Fitting a minibinder to an actinomycete AMP-binding protein

A protein surface that mixes oily side chains, charged groups and exposed backbone poses a double problem: a partner must cover the hydrophobic parts without burying polar atoms unpaired. Such a site, on an AMP-binding protein from Actinomycetes, was the target for a 74-residue minibinder.

Target sequence: MPRRTALRLPDKVGIVDGDLRLTFAAFDDLVDRTAAALVDAGLATGDRLALLSHNCWQFAVLDFATARAGVVLVPVNFMLRPEEIAFILDHSEASAFVVEAALTDVADKALAASAGSVRHRVAIGGAPSGWDDVAACSTTRPGRPTYRWRTTTRCG

Starting binder: GRLRFYPSDSNYVSQRLEFDDDDDDDLVDYFARLERKMPYFSNDGSIQPAKVKVSRENGKRVLEFSYPFYVPRQ

Predicted structure:
């Protein structure tokens, strides 16, 4: 278990996104917790996680967390139409679909047009009906929330 | 000093880390090594590592790791 990462990373601000400030140590801990949450959700090594979002700190956390969990990132262009997104979901056989809250309407249409490989639907920055909130997923460990994903800073 | 995440252009997703002058080489190397383990699903159905670029901008060391957005075939 490479559980000494926090001891090797400084406790200084390393990640900035709008008003959000994360130290290198806090960022690494959040990545580690997110990777654990992916495994706990049942994602196996080699599974695909599609990500439909503008670039933001949550995108970066998932980028590193999927790598740490052995999950393959499928970065979906946020300018695509629902039928194009559905093709990507089917071609990659994505198990999970993580979507920024502002794009969940497009994502719902894409899911309706897809073959149905997606087992987990997670929203960043607020979860509408039918979507899990990424903040809840990242804090599923009992009694150990060190950072909440939910923030006032919008993705993008 | 601080590190920032910047929007990528419409063709690429890019994560850019700007390191302060007092950030040591071990910290920079740690993040650079993580890039080699960031697989993405590419347009041809293969799994590829993210591309890593190391540069210096305005006196700061910069790591940029990027990969293209998936674009469906016509």
């Amino acid at each position: 278990m490479p559980r000494r990462t926090a001891l090797r990373l400084p406790d200084k601000v390393g990640i900035v996104d709008g008003d959000l400030r994360l130290t290198f140590a806090a960022f690494d801990d959040l990545v580690d917790r997110t990777a654990a949450a992916l495994v706990d959700a049942g994602l196996a090594t080699g599974d695909r996680l599609a990500l439909l979002s503008h670039n933001c700190w949550q995108f970066a956390v998932l980028d590193f967390a999927t790598a740490r969990a052995g999950v393959v990132l499928v970065p979906v262009n946020f300018m695509l139409r629902p039928e194009e997104i559905a093709f990507i979901l089917d071609h990659s056989e994505a198990s999970a679909f993580v979507v920024e809250a502002a794009l969940t309407d497009v994502a719902d249409k894409a899911l309706a047009a897809s073959a149905g490989s997606v087992r987990h639907r997670v929203a960043i920055g607020g979860a509408p009906s039918g979507w899990d909130d990424v903040a809840a997923c990242s804090t599923t460990r009992p009694g150990r929330p060190t950072y909440r994903w939910r923030t006032t800073t919008r993705c993008g | 000093g601080r590190l920032r995440f910047y929007p990528s252009d419409s063709n690429y997703v890019s994560q850019r880390l700007e390191f302060d002058d007092d950030d040591d080489d071990d910290l920079v190397d740690y993040f650079a090594r993580l890039e080699r383990k960031m697989p993405y699903f590419s347009n041809d159905g293969s799994i590829q590592p993210a591309k890593v670029k190391v540069s210096r901008e305005n006196g700061k060391r910069v790591l940029e790791f990027s990969y293209p957005f998936y674009v469906p075939r016509q």

All structures were computer models, and every effect on binding was predicted from them rather than measured. In each round a script mutated the template, the best binder so far, and the variant was compared with it.

Round 1 put valine in place of Leu3, tyrosine in place of Phe19, alanine in place of Leu27 and valine in place of Tyr67, and the variant was predicted to bind more weakly. It could not be placed reliably on the target. Three mutations shrank side chains that had covered the target's Ile15, Phe24 and Phe59, so lost hydrophobic contact was a plausible cause.

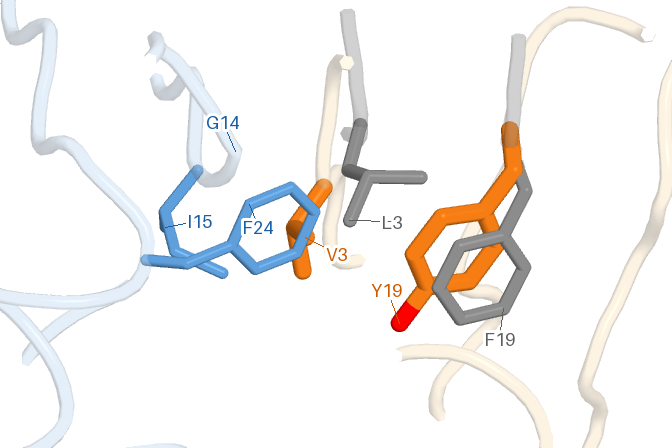
Val3 and Tyr19 near target Gly14, Ile15 and Phe24, overlaid on the template's pose, with old side chains gray, new ones orange and target residues blue. These views use one predicted model apiece and draw its polar contacts as dashes; only those that persist from model to model count as bonds in the text.

With phenylalanine in place of Leu3 and Tyr6, leucine in place of Arg4 and valine in place of Phe19, round 2 was predicted to bind much more weakly. No dependable pose emerged. Valine may have been too short to reach the target's Phe24 as Phe19 had.

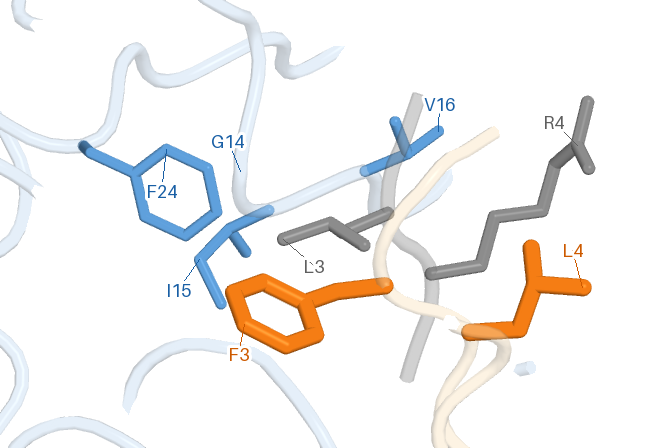
Phe3 and Leu4 with target Gly14, Ile15, Val16 and Phe24.

Round 3, with phenylalanine in place of Tyr6 and isoleucine in place of Phe31, was also predicted to bind much more weakly, and its pose was uncertain. Tyr6 had bonded to target Asn55 through backbone, so suspicion fell more on losing the ring at 31, which had rested against target Phe24 and Phe64.

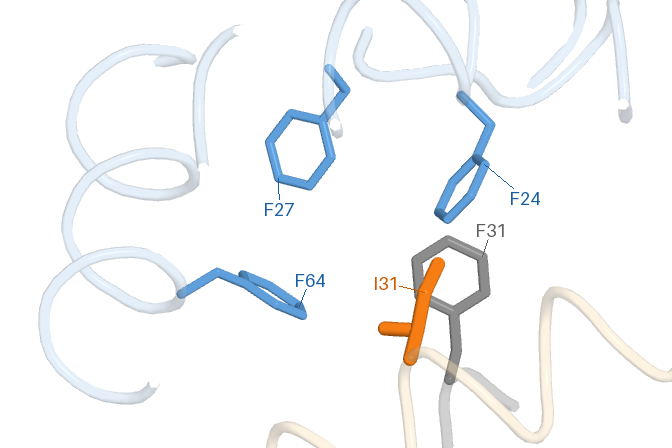
Ile31 with target Phe24, Phe27 and Phe64.

Round 4 combined arginine in place of Tyr6, isoleucine in place of Lys37, glutamate in place of Tyr40 and valine in place of Phe65. Predicted binding was much weaker, without a credible pose. Apart from Tyr6, these residues had at most grazed the target, so their contacts explained little.

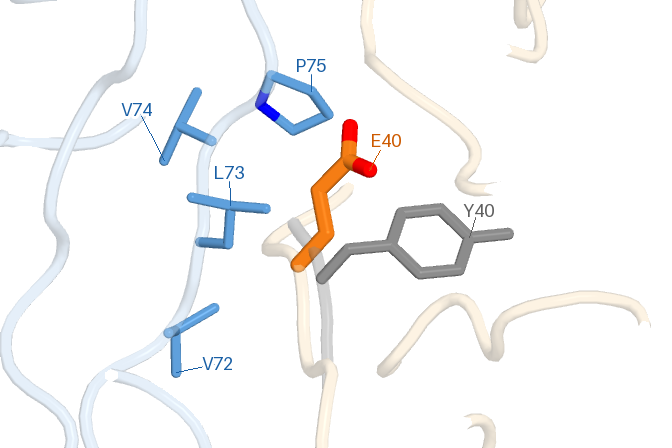
Glu40 overlaid on the template's pose, near target Val72, Leu73, Val74 and Pro75.

Phenylalanine in place of Tyr40 and histidine in place of Tyr70 gave a round 5 variant predicted to bind much more weakly. Its position was unresolved. Tyr70 had lain against target Ile88 and hydrogen-bonded to His91, and the more polar histidine perhaps suited Ile88 poorly.

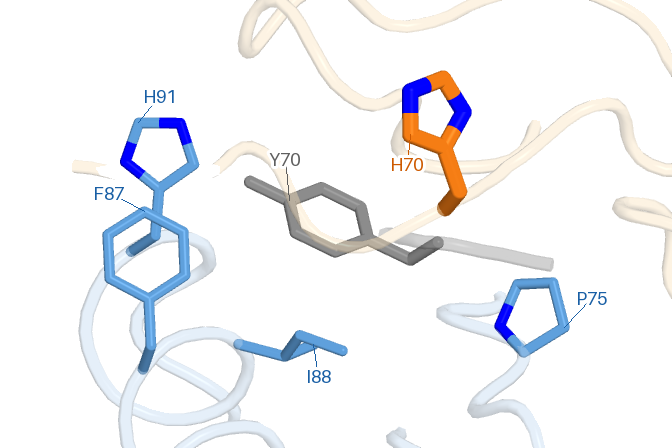
His70 with target Pro75, Phe87, Ile88 and His91.

In round 6, asparagine in place of Pro39 and phenylalanine in place of Gly45 made predicted binding much weaker and left the pose in doubt. Pro39 had paired with the backbone of target Leu73. Replacing a strand glycine with a bulky ring might have disturbed the binder's fold.

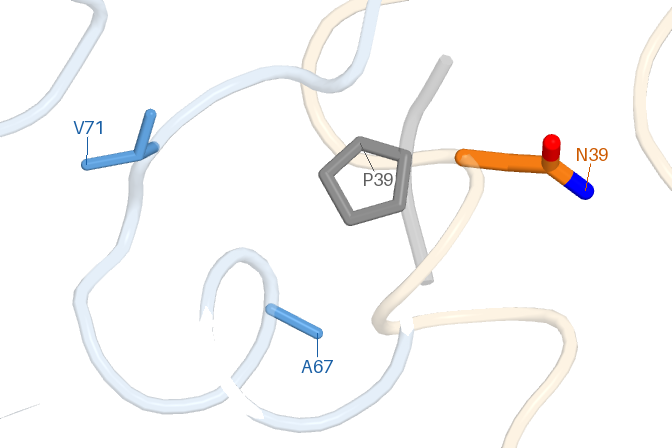
Asn39 overlaid on the template's pose, near target Ala67 and Val71.

Round 7 used tyrosine in place of Phe5 and threonine in place of Phe31, and was predicted to bind much more weakly. No reliable complex formed in the model. Both mutations brought hydroxyls to nonpolar contacts, one at target Ile15 and Ala60, the other at Phe24 and Phe64.

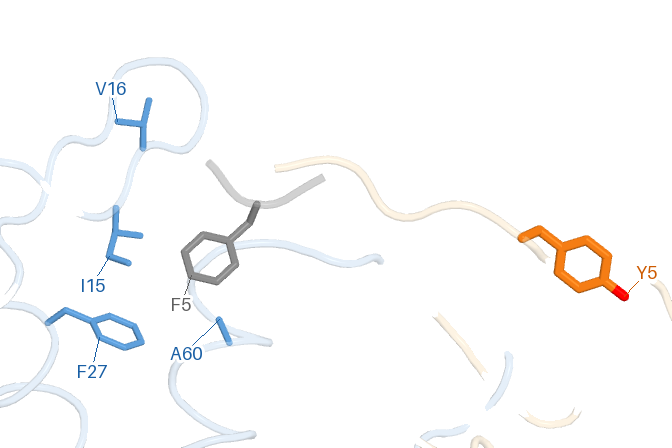
Tyr5 overlaid on the template's pose, near target Ile15, Val16, Phe27 and Ala60.

Tyrosine in place of Phe19 and isoleucine in place of Leu34 left round 8 predicted to bind more weakly, again with no trustworthy pose. The originals had touched target Phe24 and Phe64, respectively. Either the added hydroxyl or isoleucine's branching, less comfortable in a helix, could have been responsible.

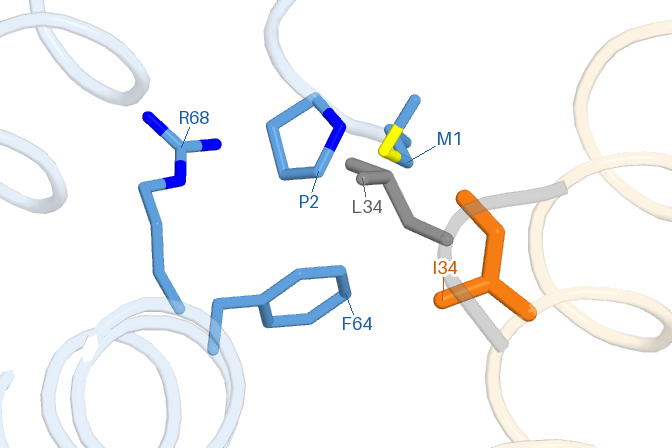
Ile34 with target Phe64 and Arg68.

Round 9, with asparagine in place of Phe5 and glutamate in place of Asp22, was predicted to bind more weakly, though this was only probable and the pose was unclear. Glutamate kept the charge that had paired with target Lys12, whereas asparagine gave up the ring against Ile15.

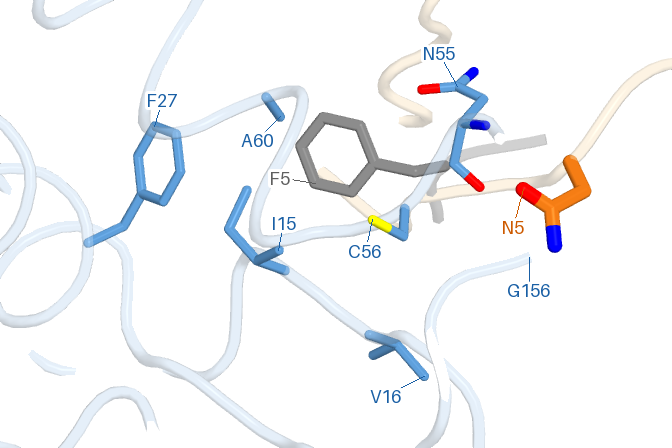
Asn5 overlaid on the template's pose, near target Ile15, Asn55, Cys56 and Ala60.

Round 10 put tyrosine in place of Phe31 and valine in place of Tyr70, and the variant was predicted to bind more tightly. Tyr31 still met target Phe24 and Phe64, unlikely to object to a side chain that kept its ring. Val70 retained contact with target Ile88 but lost His91, which now formed a backbone hydrogen bond with binder Asn43. Neither mutation could be credited alone, and both entered the template.

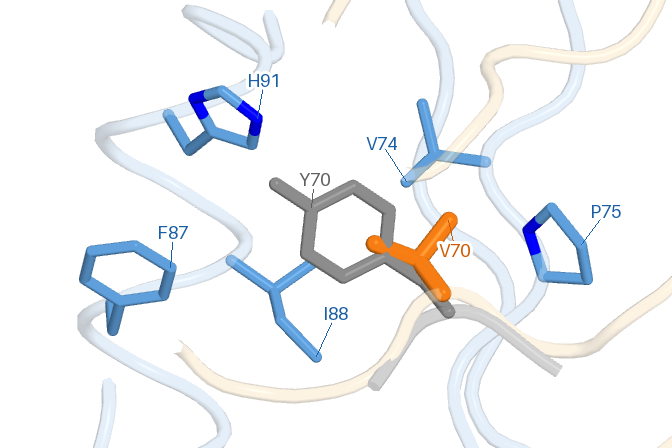
Val70 with target Pro75, Phe87, Ile88 and His91.

Round 11 brought arginine in place of Tyr6 and Tyr67, and tyrosine in place of Asp20 and Val70. It was predicted to bind much more weakly and had no convincing pose. The mutations removed the charge that had paired with target Lys12 and the ring that had covered Asp63 and Pro75.

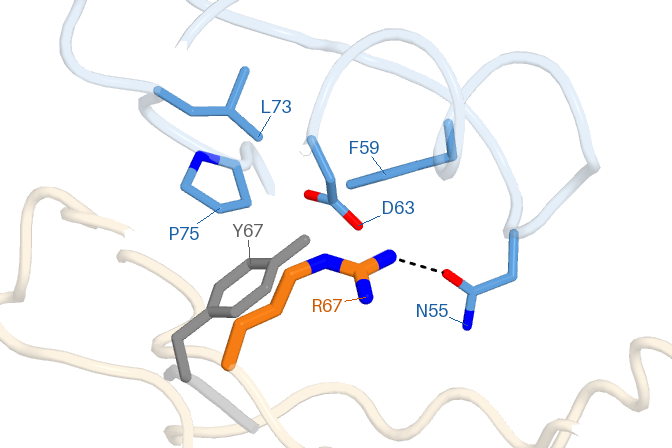
Arg67 with target Phe59, Asp63, Leu73 and Pro75.

Phenylalanine in place of Gln15, arginine in place of Pro39, alanine in place of Phe41 and serine in place of Asn43 produced a round 12 variant predicted to bind much more tightly. Phe15 traded a hydrogen bond to target Asp63 for packing against Asn55, Phe59 and Ala60, plausibly a better match for that largely nonpolar patch. Arg39 and Ala41 kept their backbone bonds to target Leu73 despite very different side chains, although Ala41 and Ser43 both let go of His91. All four were carried forward, their separate contributions unknown.

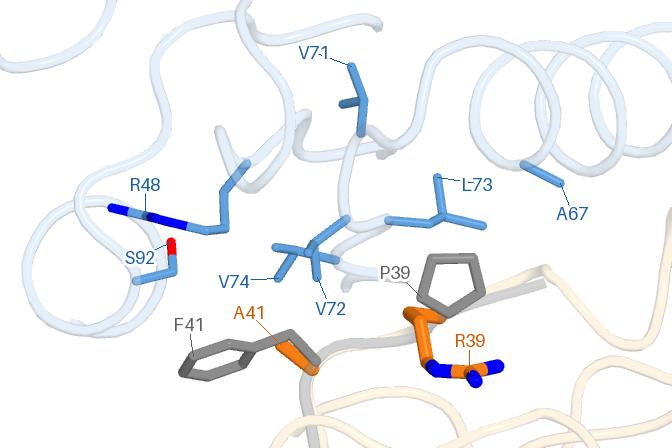
Ala41 and Arg39 with target Ala67, Val72, Leu73 and Val74.

Round 13, with isoleucine in place of Leu27 and Arg39, valine in place of Ala41 and tyrosine in place of Val70, was predicted to bind much more weakly. Ile27 no longer reached target Phe24, and the backbone bonds from positions 39, 41 and 70 to target Leu73, Pro75 and Asn77 disappeared. The backbone pairing seemed to have come undone.

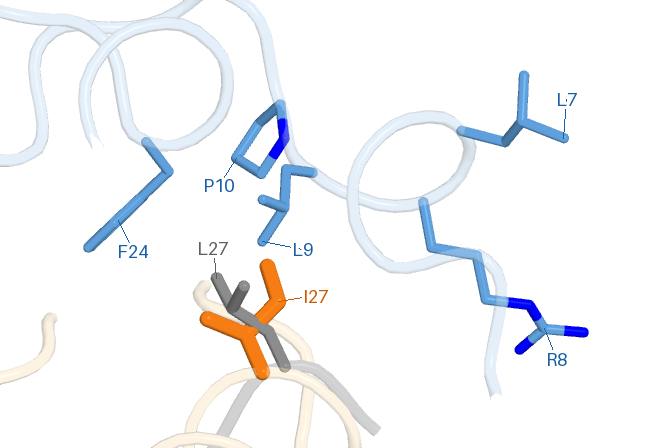
Ile27 with target Leu9, Pro10 and Phe24.

In round 14, proline in place of Ser10 and tyrosine in place of Phe69 led to much weaker predicted binding. Pro10 kept the backbone bond to target Asn77 and added contact with Met79. However, both Tyr69 and binder Phe15 lost target Phe59, possibly leaving its ring less well covered.

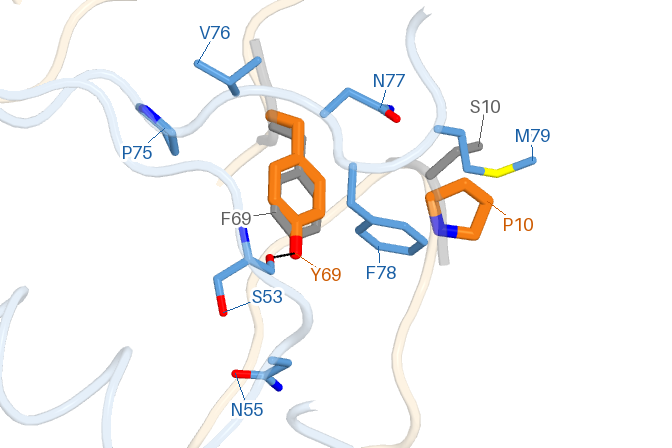
Tyr69 and Pro10 with target Pro75, Asn77, Phe78 and Met79.

Round 15 put valine in place of Phe15, tryptophan in place of Tyr30 and Tyr40, and lysine in place of Tyr31. It was predicted to bind much more weakly. Positions 15, 30 and 31 lost all steady contact, including Tyr30's hydrogen bonds to target Asp28 and Arg68. Lysine was presumably a poor substitute for a ring among the target's Phe24, Phe27 and Phe64.

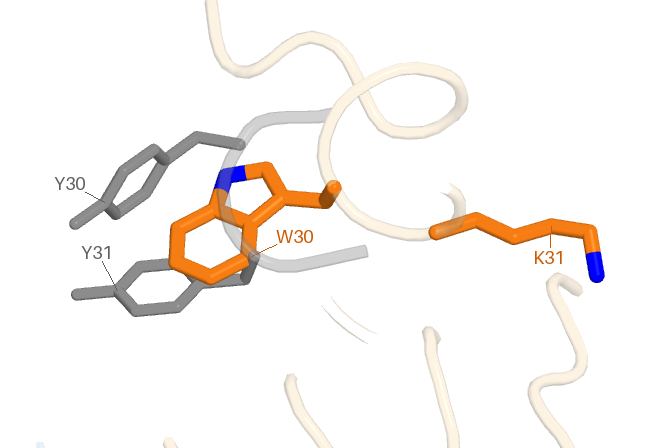
Trp30 and Lys31, with the template overlaid on the new pose and no target residue near enough to draw.

Glutamate in place of Asp20, aspartate in place of Glu35, glycine in place of Ile47 and arginine in place of Tyr67 made round 16 much weaker in predicted binding. Arg67 gained a salt bridge to target Asp63 but lost Leu73 and Pro75, while Glu20 lost Lys12 and Gly47 lost Val72. The new ion pair apparently could not offset the losses.

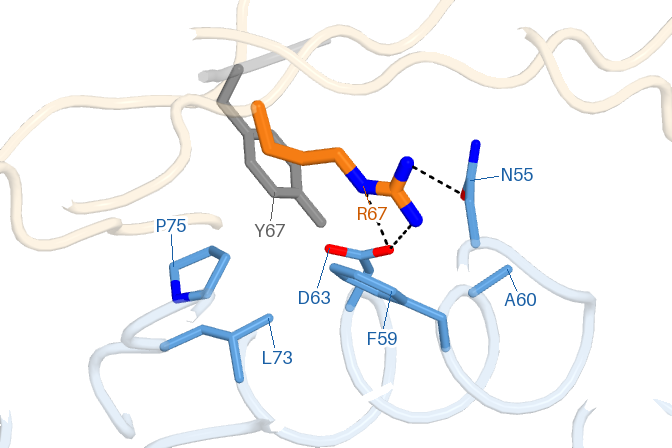
Arg67 with target Asn55, Phe59, Asp63, Leu73 and Pro75.

Round 17 had glutamine in place of Gly1 and Arg33, valine in place of Ala41 and methionine in place of Phe69, and was predicted to bind much more weakly. Val41 preserved alanine's contacts. Met69 lost target Pro75, and binder Tyr31 lost target Phe27, modest changes for so large a drop.

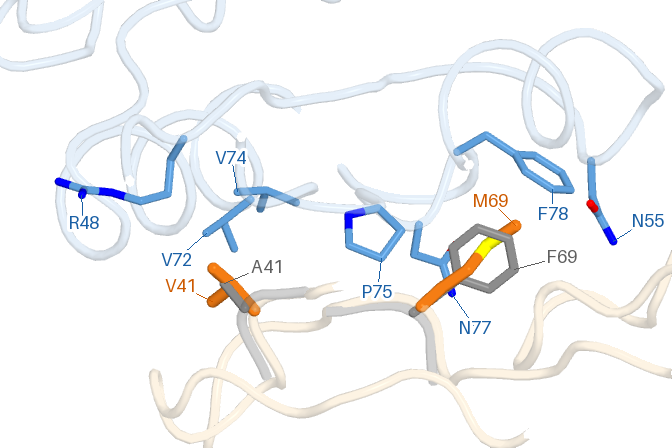
Met69 and Val41 with target Val74, Pro75, Asn77 and Phe78.

With tyrosine in place of both Ser8 and Phe69, round 18 was predicted to bind about as tightly as the template, which was retained. Tyr8 added target Met79 to its contact with Phe78, perhaps compensating for Tyr69's loss of Phe59 and Pro75.

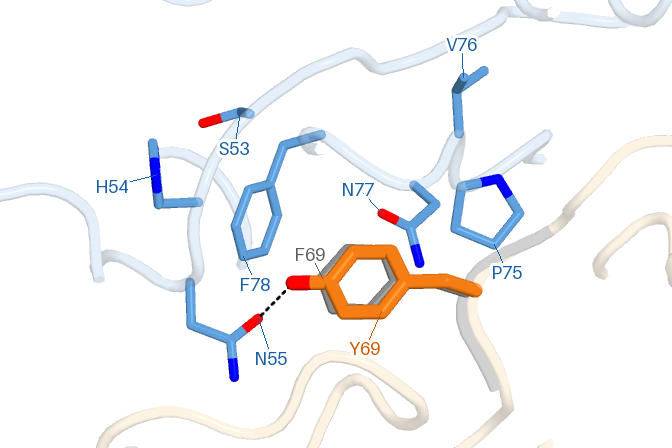
Tyr69 with target Asn55, Pro75, Asn77 and Phe78.

Round 19 paired glutamate in place of Arg16 with tyrosine in place of Phe69, and was predicted to bind more weakly. Position 16 made no steady contact in either form. Tyr69 again lost target Phe59, suggesting that the hydroxyl shifted the ring, though it was never tested alone.

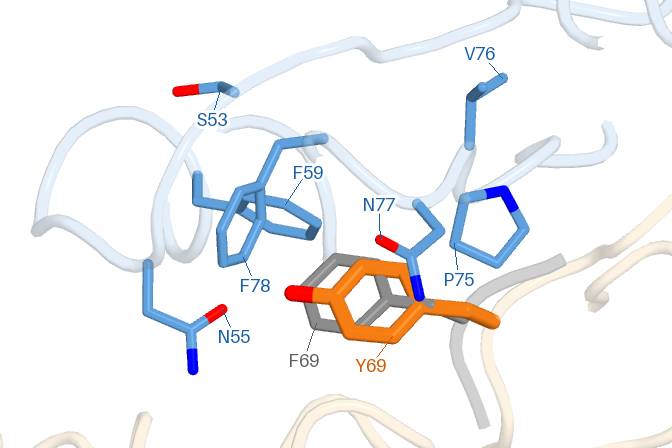
Tyr69 with target Phe59, Pro75, Asn77 and Phe78.

The best design was therefore that of round 12, carrying Phe15, Tyr31, Arg39, Ala41, Ser43 and Val70. It had a confidently modelled interface and was predicted to bind much more tightly than the starting binder.

Final binder: GRLRFYPSDSNYVSFRLEFDDDDDDDLVDYYARLERKMRYASSDGSIQPAKVKVSRENGKRVLEFSYPFVVPRQ

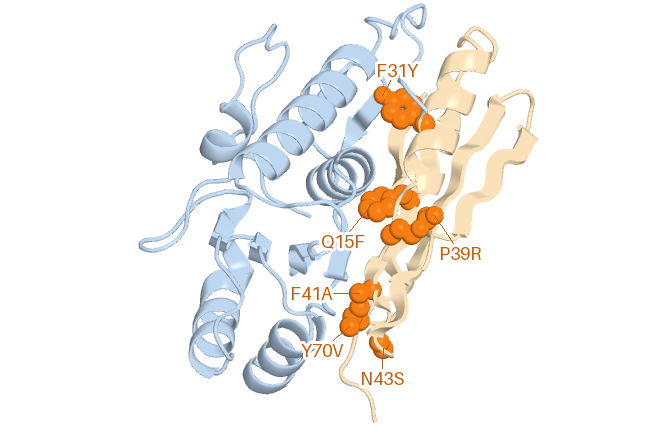
The final complex, with the target pale blue, the binder pale orange and side chains that differ from the start as orange spheres.

For this target, the predictions favored aromatic cover of two patches: binder Phe15, Tyr67 and Phe69 around target Phe59, and binder Phe19 and Tyr31, with Leu27 and Leu34, over target Phe24 and Phe64. They favored intact backbone pairing from binder positions 3, 39, 41 and 70 to target Gly14, Leu73, Pro75 and Asn77, with compact side chains at 41 and 70. Binder Phe5 remained a ring, while polar contacts came from Tyr30 to target Asp28 and Arg68, and from aspartates 20, 22 and 23 to target Lys12. Although mutations were always tested in groups, the predictions argued against small or charged replacements for the interface rings, against a non-aromatic residue at 31, and against buying a salt bridge at 67 at the expense of packing.